# Designing a minibinder against a DUF262 domain-containing protein

The target was a DUF262 domain-containing protein from Cytophagales.

Target sequence: MLRFYLLADEAPNPQPTALERLPPAGELTEDSFAQLQHQRLVEGRLDYHTGFRWSSSAVQAKLQLLLQQFPQVRPATDPGATAEQQLLLILLNASAQHTGVFALAG

Starting binder sequence: MSLVERILRRSGWSDEELLEVLESFDRAIDINSPNGRRVIKMARRVLPERVFRRYFPRRRRRQ

All structures and effects on binding described here were computed rather than measured, and are best read as a prediction model's plausible guesses.

## 1. R27E and R38L

The first mutant replaced two arginines of the starting binder. R27, in helix 2, had grazed the target's P24 and T77, and R38, in helix 3, its A96, Q97 and H98.

The pair was predicted to diminish binding sharply, leaving the starting design as the running best. No reliable complex emerged. The loss of positive charge may have mattered, but such faint contacts did not explain the result.

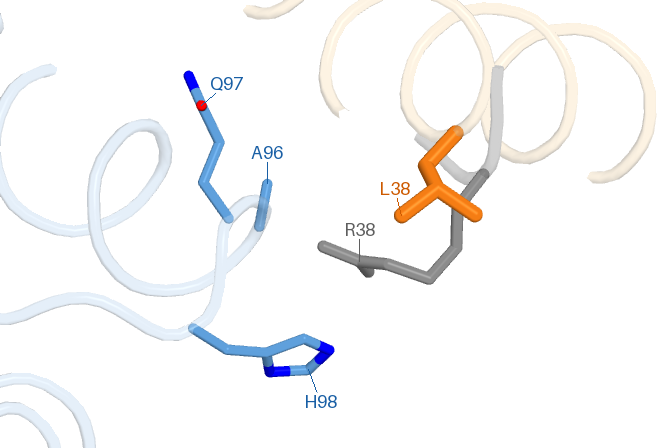
R38L laid onto the earlier design's pose, with the old side chain gray, the new one orange and target residues A96, Q97 and H98 blue. The close-ups each come from a single predicted structure, whose polar contacts are dashed; some don't hold up in repeat predictions, and the text doesn't count them.

## 2. S24H and N35Y

Two small polar binder residues became aromatic. S24, in helix 2, had hydrogen-bonded to target N93, and N35, in helix 3, to target Q97.

Predicted binding diminished. H24 bonded to the backbone of target A25 and leaned on target L89, while Y35 rested against Q97 without a hydrogen bond. Binder V4 and V39 lost contact with target L92 and A96, respectively, suggesting that the added bulk disturbed the fit.

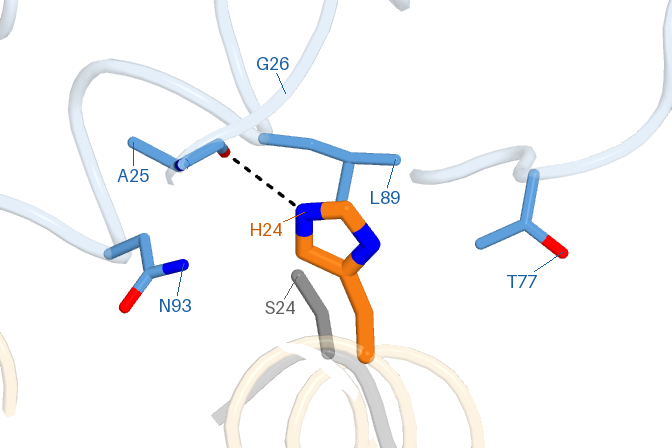
S24H beside target A25, T77, L89 and N93.

## 3. V4N and F25V

These swaps changed binder residues that shared a target helix. V4, in helix 1, had lain against target L92, S95 and A96, and F25, in helix 2, against target L92, N93 and A96.

The mutant was predicted to diminish binding greatly, and it could not be placed with confidence. A polar amide and a shortened side chain probably covered this largely nonpolar patch poorly, though their effects could not be separated.

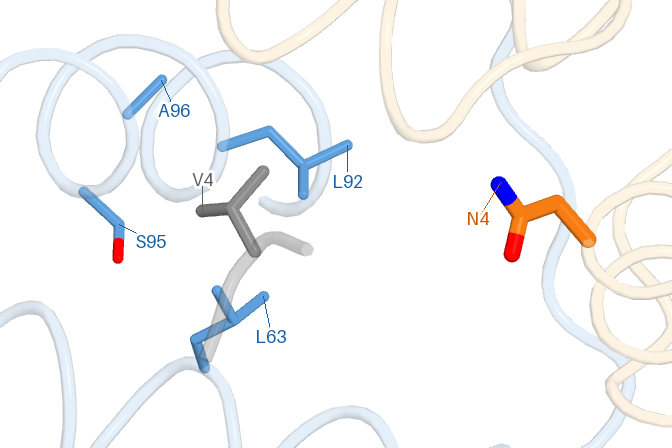
V4N laid onto the earlier design's pose, near target L63, L92, S95 and A96.

## 4. I7V and E17K

Binder I7, in helix 1, had nestled against target L63 and L67. E17, in helix 2, had touched target R74 and P75, forming a salt bridge with the arginine.

Shortening one and reversing the other's charge steeply diminished predicted binding. The binder took a different pose, with V7 on target Q85, L88 and L89 and K17 hydrogen-bonded to target N93. Repulsion from R74, looser helix 1 packing, or both may have disfavored the original arrangement.

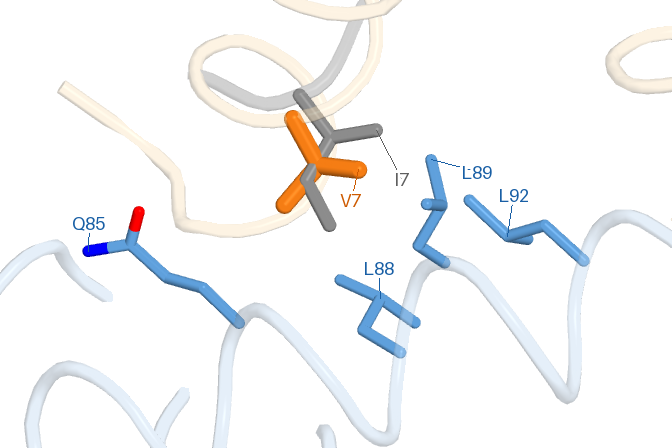
I7V with the old binder laid onto the new pose, near target Q85, L88, L89 and L92.

## 5. F25M and R38Q

Methionine replaced the binder ring that had covered target L92, N93 and A96. Glutamine replaced binder R38, which had brushed target A96, Q97 and H98.

Together they were predicted to diminish binding. M25 kept the ring's partners and added a hydrogen bond from its backbone to N93, while Q38 stayed peripheral. However, binder L3, V4 and V39 lost nonpolar contacts. A flexible chain perhaps supported the surrounding interface less well than a rigid ring.

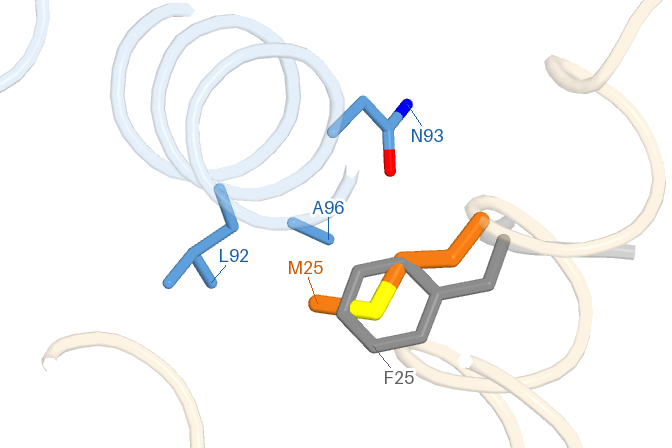
F25M against target L92, N93 and A96.

## 6. A28V and N35A

Binder A28, in helix 2, had touched target N93 and now grew to valine. Binder N35 shrank to alanine, a side chain unable to make its hydrogen bond to target Q97.

This mutant was predicted to boost binding and became the running best, carrying both swaps forward. V28 kept N93 and also reached target L6 and A25, while A35 only skimmed Q97. The wider nonpolar contact plausibly outweighed the lost bond, although neither swap was tested alone.

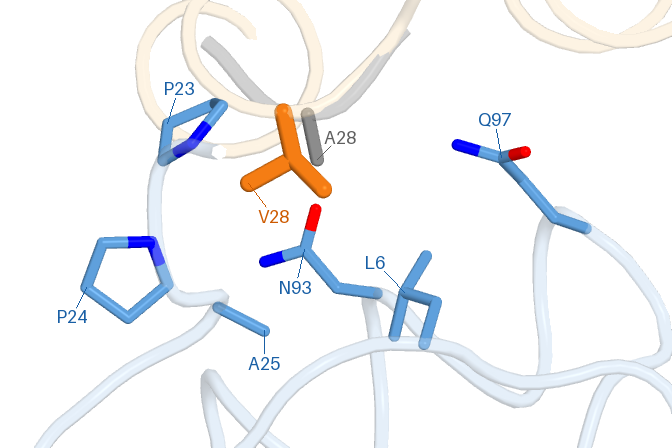
A28V among target L6, P23, P24, A25, N93 and Q97.

## 7. E17D and I29V

Each swap removed one carbon. In the running best, binder E17 had touched target R74 and P75, now without a salt bridge, and the binder's loop residue I29 had rested on target Q97.

Predicted binding was essentially unchanged, and neither swap was kept. D17 formed the salt bridge to R74, and V29 still met Q97. Binder E20 and S24 gained contacts while binder V21 lost target L92, so gains and losses may have cancelled.

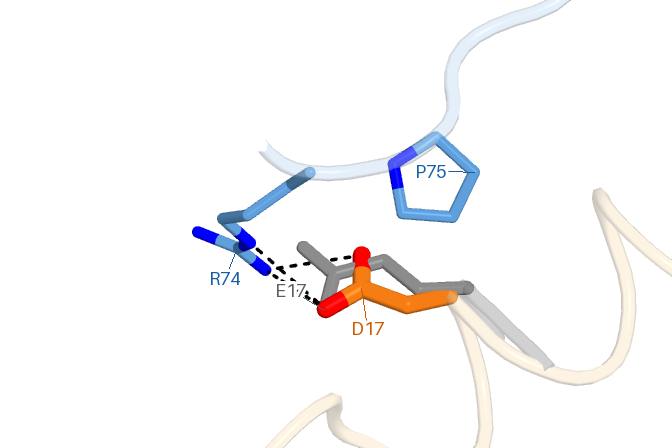
E17D beside target R74 and P75.

## 8. I7Y and R27H

Tyrosine replaced binder I7, which had sat against target L63 and L67. Histidine replaced binder R27, which had lightly touched target P23 and T77.

The swaps were predicted to diminish binding severely. Y7 met target L67, L88 and L92 and hydrogen-bonded to the backbone of target V73. Binder W13 lost its own bond to V73 and its contact with L88, suggesting that the tyrosine competed for the tryptophan's site.

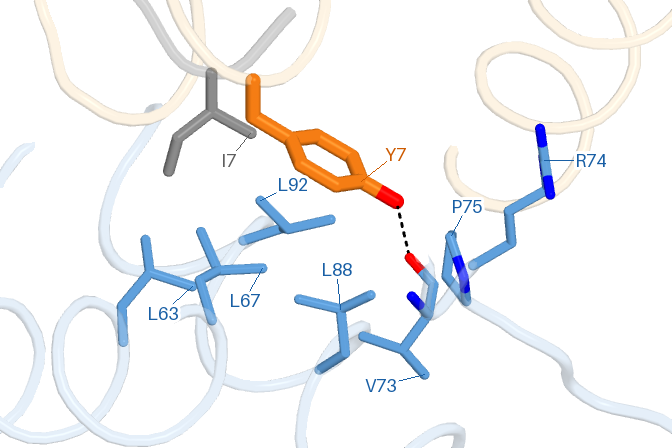
I7Y among target L63, L67, V73, L88 and L92.

## 9. E17D and E20T

Two glutamates in binder helix 2 were replaced. E17 had lain on target R74 and P75, and E20 had touched and hydrogen-bonded to target T77.

The prediction showed little change in binding, so the running best stood. D17 again made the salt bridge with R74, while T20 traded T77 for target P75 and A76. These contacts may have compensated for the missing hydrogen bond.

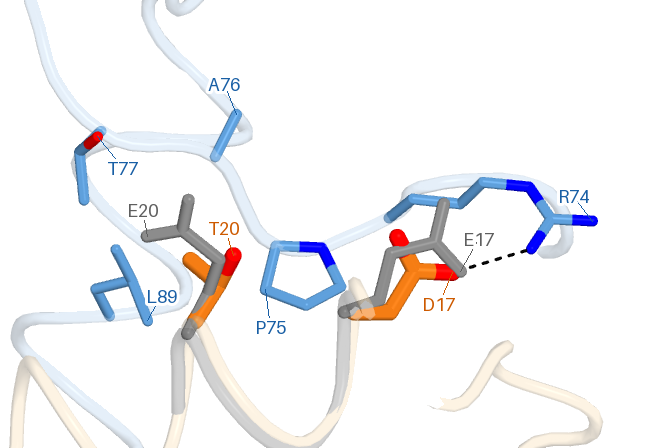
E17D and E20T along target R74, P75, A76 and T77.

## 10. L3K and E17M

Binder L3, in helix 1, had fitted against target Q60, L63 and Q64 and now took a positive charge. Binder E17, beside target R74 and P75, became neutral.

Binding was predicted to diminish markedly, and the model found no dependable pose. Burying a lysine against L63 would probably be costly, and methionine could offer R74 no opposite charge. Either could have contributed.

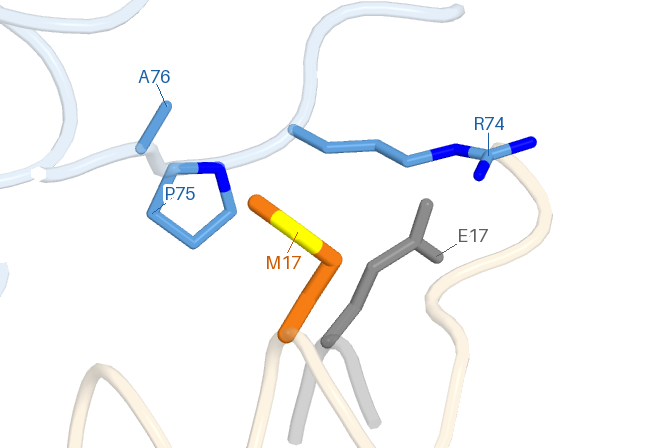
E17M near target R74, P75 and A76.

## 11. V21I and V28Q

Two valines in binder helix 2 were lengthened. V21 had contacted target P75 and L92, and V28 target L6, A25 and N93.

The combination diminished predicted binding. Both residues kept their partners, and Q28 even added hydrogen bonds to the backbone of target P23 and P24. The contacts did not explain the decline, though stripping water from the amide or crowding at position 21 might have carried a cost.

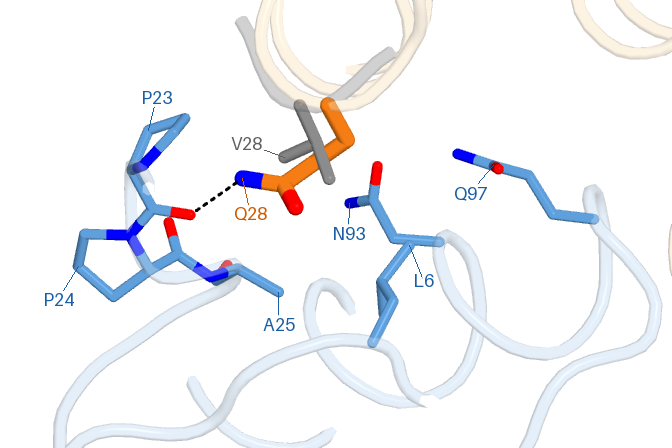
V28Q among target L6, P23, P24, A25 and N93.

## 12. E17W and F25V

This mutant put a large ring at binder position 17, where glutamate had met target R74 and P75. It also removed the ring of binder F25 from target L92, N93 and A96.

Computed binding diminished drastically, with no trustworthy placement of the binder. Both mutants containing F25V had now behaved this way, hinting that valine was too small there, although each carried a second swap.

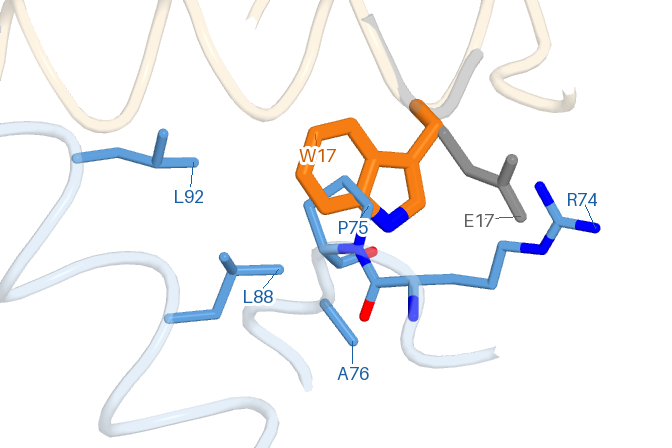
E17W laid onto the earlier design's pose, near target R74, P75, A76, L88 and L92.

## 13. S2Y and W13Y

Two binder loop residues became tyrosine. S2 had only brushed target H98, whereas W13 had hydrogen-bonded to the backbone of target V73 and lain against target R74, P75, L88 and L92.

The pair was predicted to diminish binding greatly, and the bound arrangement was uncertain. Given its extensive contacts, losing the tryptophan seemed the likelier cause.

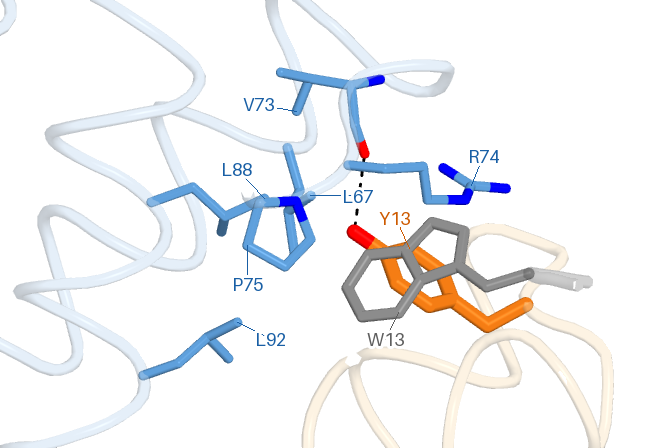
W13Y among target L67, V73, R74, P75, L88 and L92.

## 14. G12Y and V21T

The binder's loop residue G12 had made no lasting target contact. Binder V21, which had bridged target P75 and L92, became the similarly shaped but polar threonine.

Predicted binding diminished steeply. The backbone of Y12 hydrogen-bonded to target R74, but T21 only grazed target P75, L89 and L92, and binder V39 lost target Q97. A hydroxyl probably suited this nonpolar spot poorly, and replacing glycine may also have strained the loop.

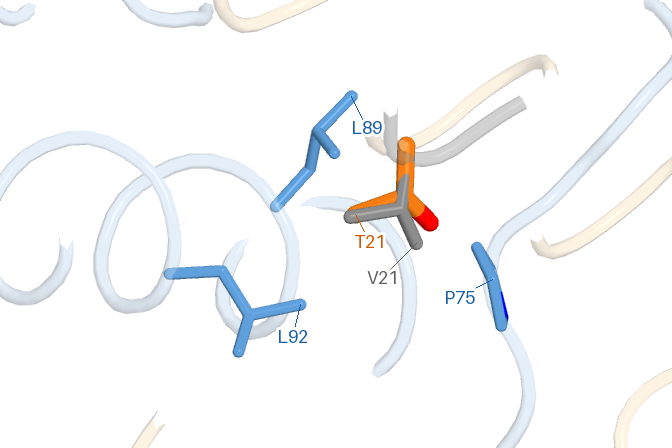
V21T near target P75, L89 and L92.

## 15. F25H and V28Y

Binder F25, which had covered target L92, N93 and A96, became a smaller, polar ring. Binder V28, which had met target L6, A25 and N93, became a bulky aromatic.

These swaps were predicted to diminish binding strongly. H25 kept N93 and hydrogen-bonded to target Q97, as did binder R38, but it left L92 and A96. Y28 shifted to target P24, A25 and G26. The new polar bonds apparently could not replace the lost nonpolar packing.

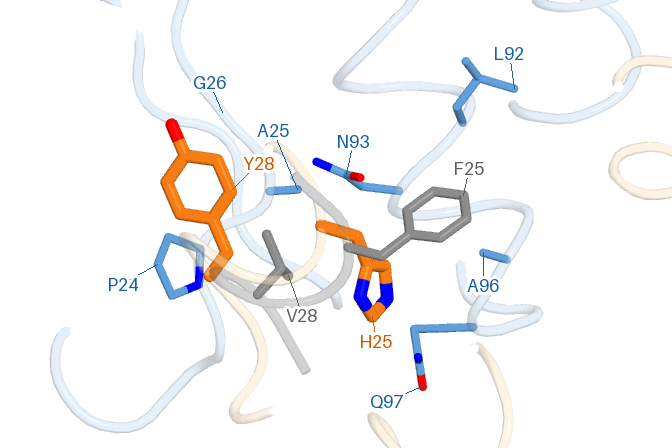
V28Y and F25H with target P24, A25, G26, L92, N93, A96 and Q97.

## 16. L3F and W13Y

Phenylalanine replaced binder L3 against target Q60, L63 and Q64. Tyrosine again replaced binder W13, which had linked the target's V73–P75 loop to its helical L88 and L92.

Modelled binding was greatly diminished. F3 kept the leucine's partners, and Y13 preserved the loop contacts, including the hydrogen bond, but missed both target leucines. Binder V28 and V39 also lost contacts. Tryptophan's longer reach probably mattered, consistent with mutant 13, although W13Y was never isolated.

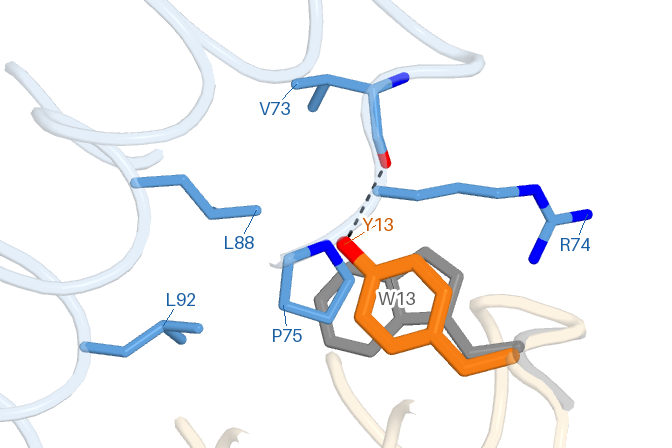
W13Y with target V73, R74, P75, L88 and L92.

## 17. S24Y and A35L

Two small binder residues were enlarged. S24 had hydrogen-bonded to target N93, and A35 had scarcely reached target Q97.

The mutant was predicted to diminish binding sharply. Y24 bonded to the backbone of target A25 and touched target T77 and L89, while L35 settled on Q97. Meanwhile, binder V21, V28 and V39 lost target L92, N93 and A96, respectively. As in mutant 2, bulk at these two positions seemed to win local contacts at the expense of others.

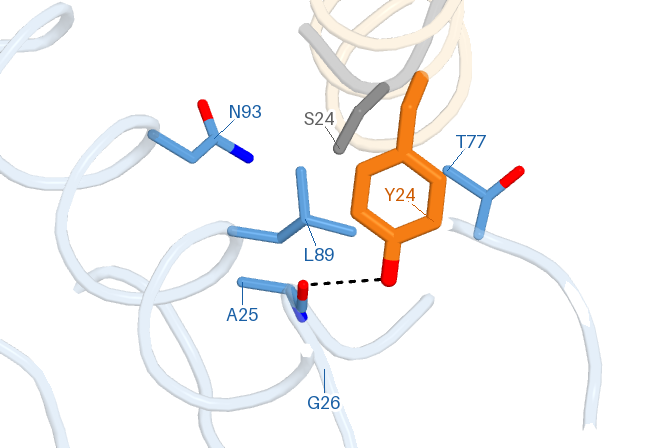
S24Y beside target A25, G26, T77, L89 and N93.

## 18. E17D and P57A

Binder E17, lying on target R74 and P75, was shortened to aspartate. Binder P57, in helix 4, had made no consistent target contact and became alanine.

The pair was predicted to boost binding, and both swaps entered the running best. D17 formed the salt bridge with R74, and binder E20 gained contact with P75 and a bond to the backbone of target T77. Binder V39 lost target Q97, and A57 stayed out of steady contact.

Because E17D had left predicted binding level in two other pairings, the salt bridge alone did not explain the gain. Removing proline may have steadied helix 4, or the earlier partner swaps may have masked a benefit of aspartate.

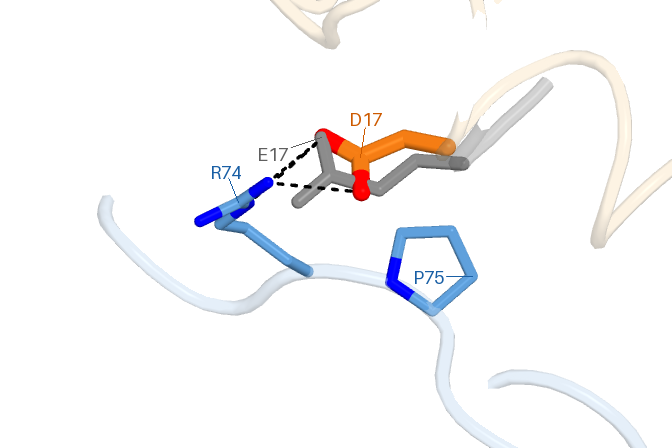
E17D with target R74 and P75.

## The overall best design

Mutant 18 was the overall best. It carried E17D, A28V, N35A and P57A and was predicted to bind far better than the starting design, with a confidently modelled interface.

Final binder sequence: MSLVERILRRSGWSDEDLLEVLESFDRVIDINSPAGRRVIKMARRVLPERVFRRYFARRRRRQ

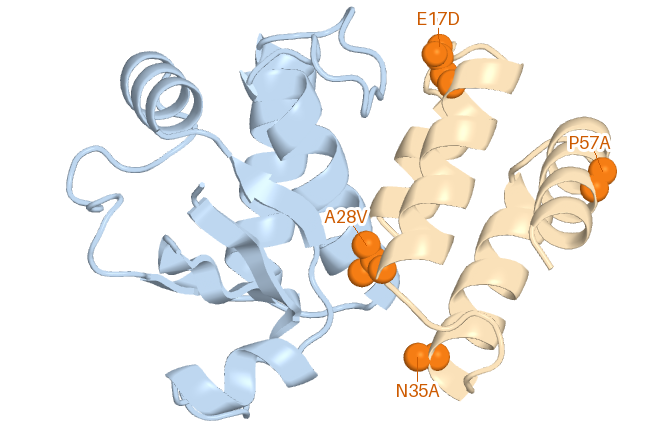
The whole final complex, with the target pale blue, the binder pale orange and side chains that differ from the start as orange spheres.

## What this target wants from a binder

Since swaps always came in pairs, preferences at single positions remained inferences. The predictions favored a nonpolar core of binder residues: aliphatic L3 and I7 around target L63, V4 and V39 at target A96, V21 between target P75 and L92, and the F25 ring over target L92 and A96. They also favored tryptophan at binder position 13, large enough to bond to the backbone of target V73 while reaching target L88 and L92.

Around that core, the predictions favored a compact nonpolar residue at binder position 28, facing target L6 and A25, and an acid at 17, facing target R74. Small side chains suited binder positions 24 and 35, while 20 and 29 appeared to tolerate modest changes.

The predictions argued against putting polar or smaller residues in the core, crowding binder W13 with a ring at position 7, and adding hydrogen bonds at the cost of nonpolar packing.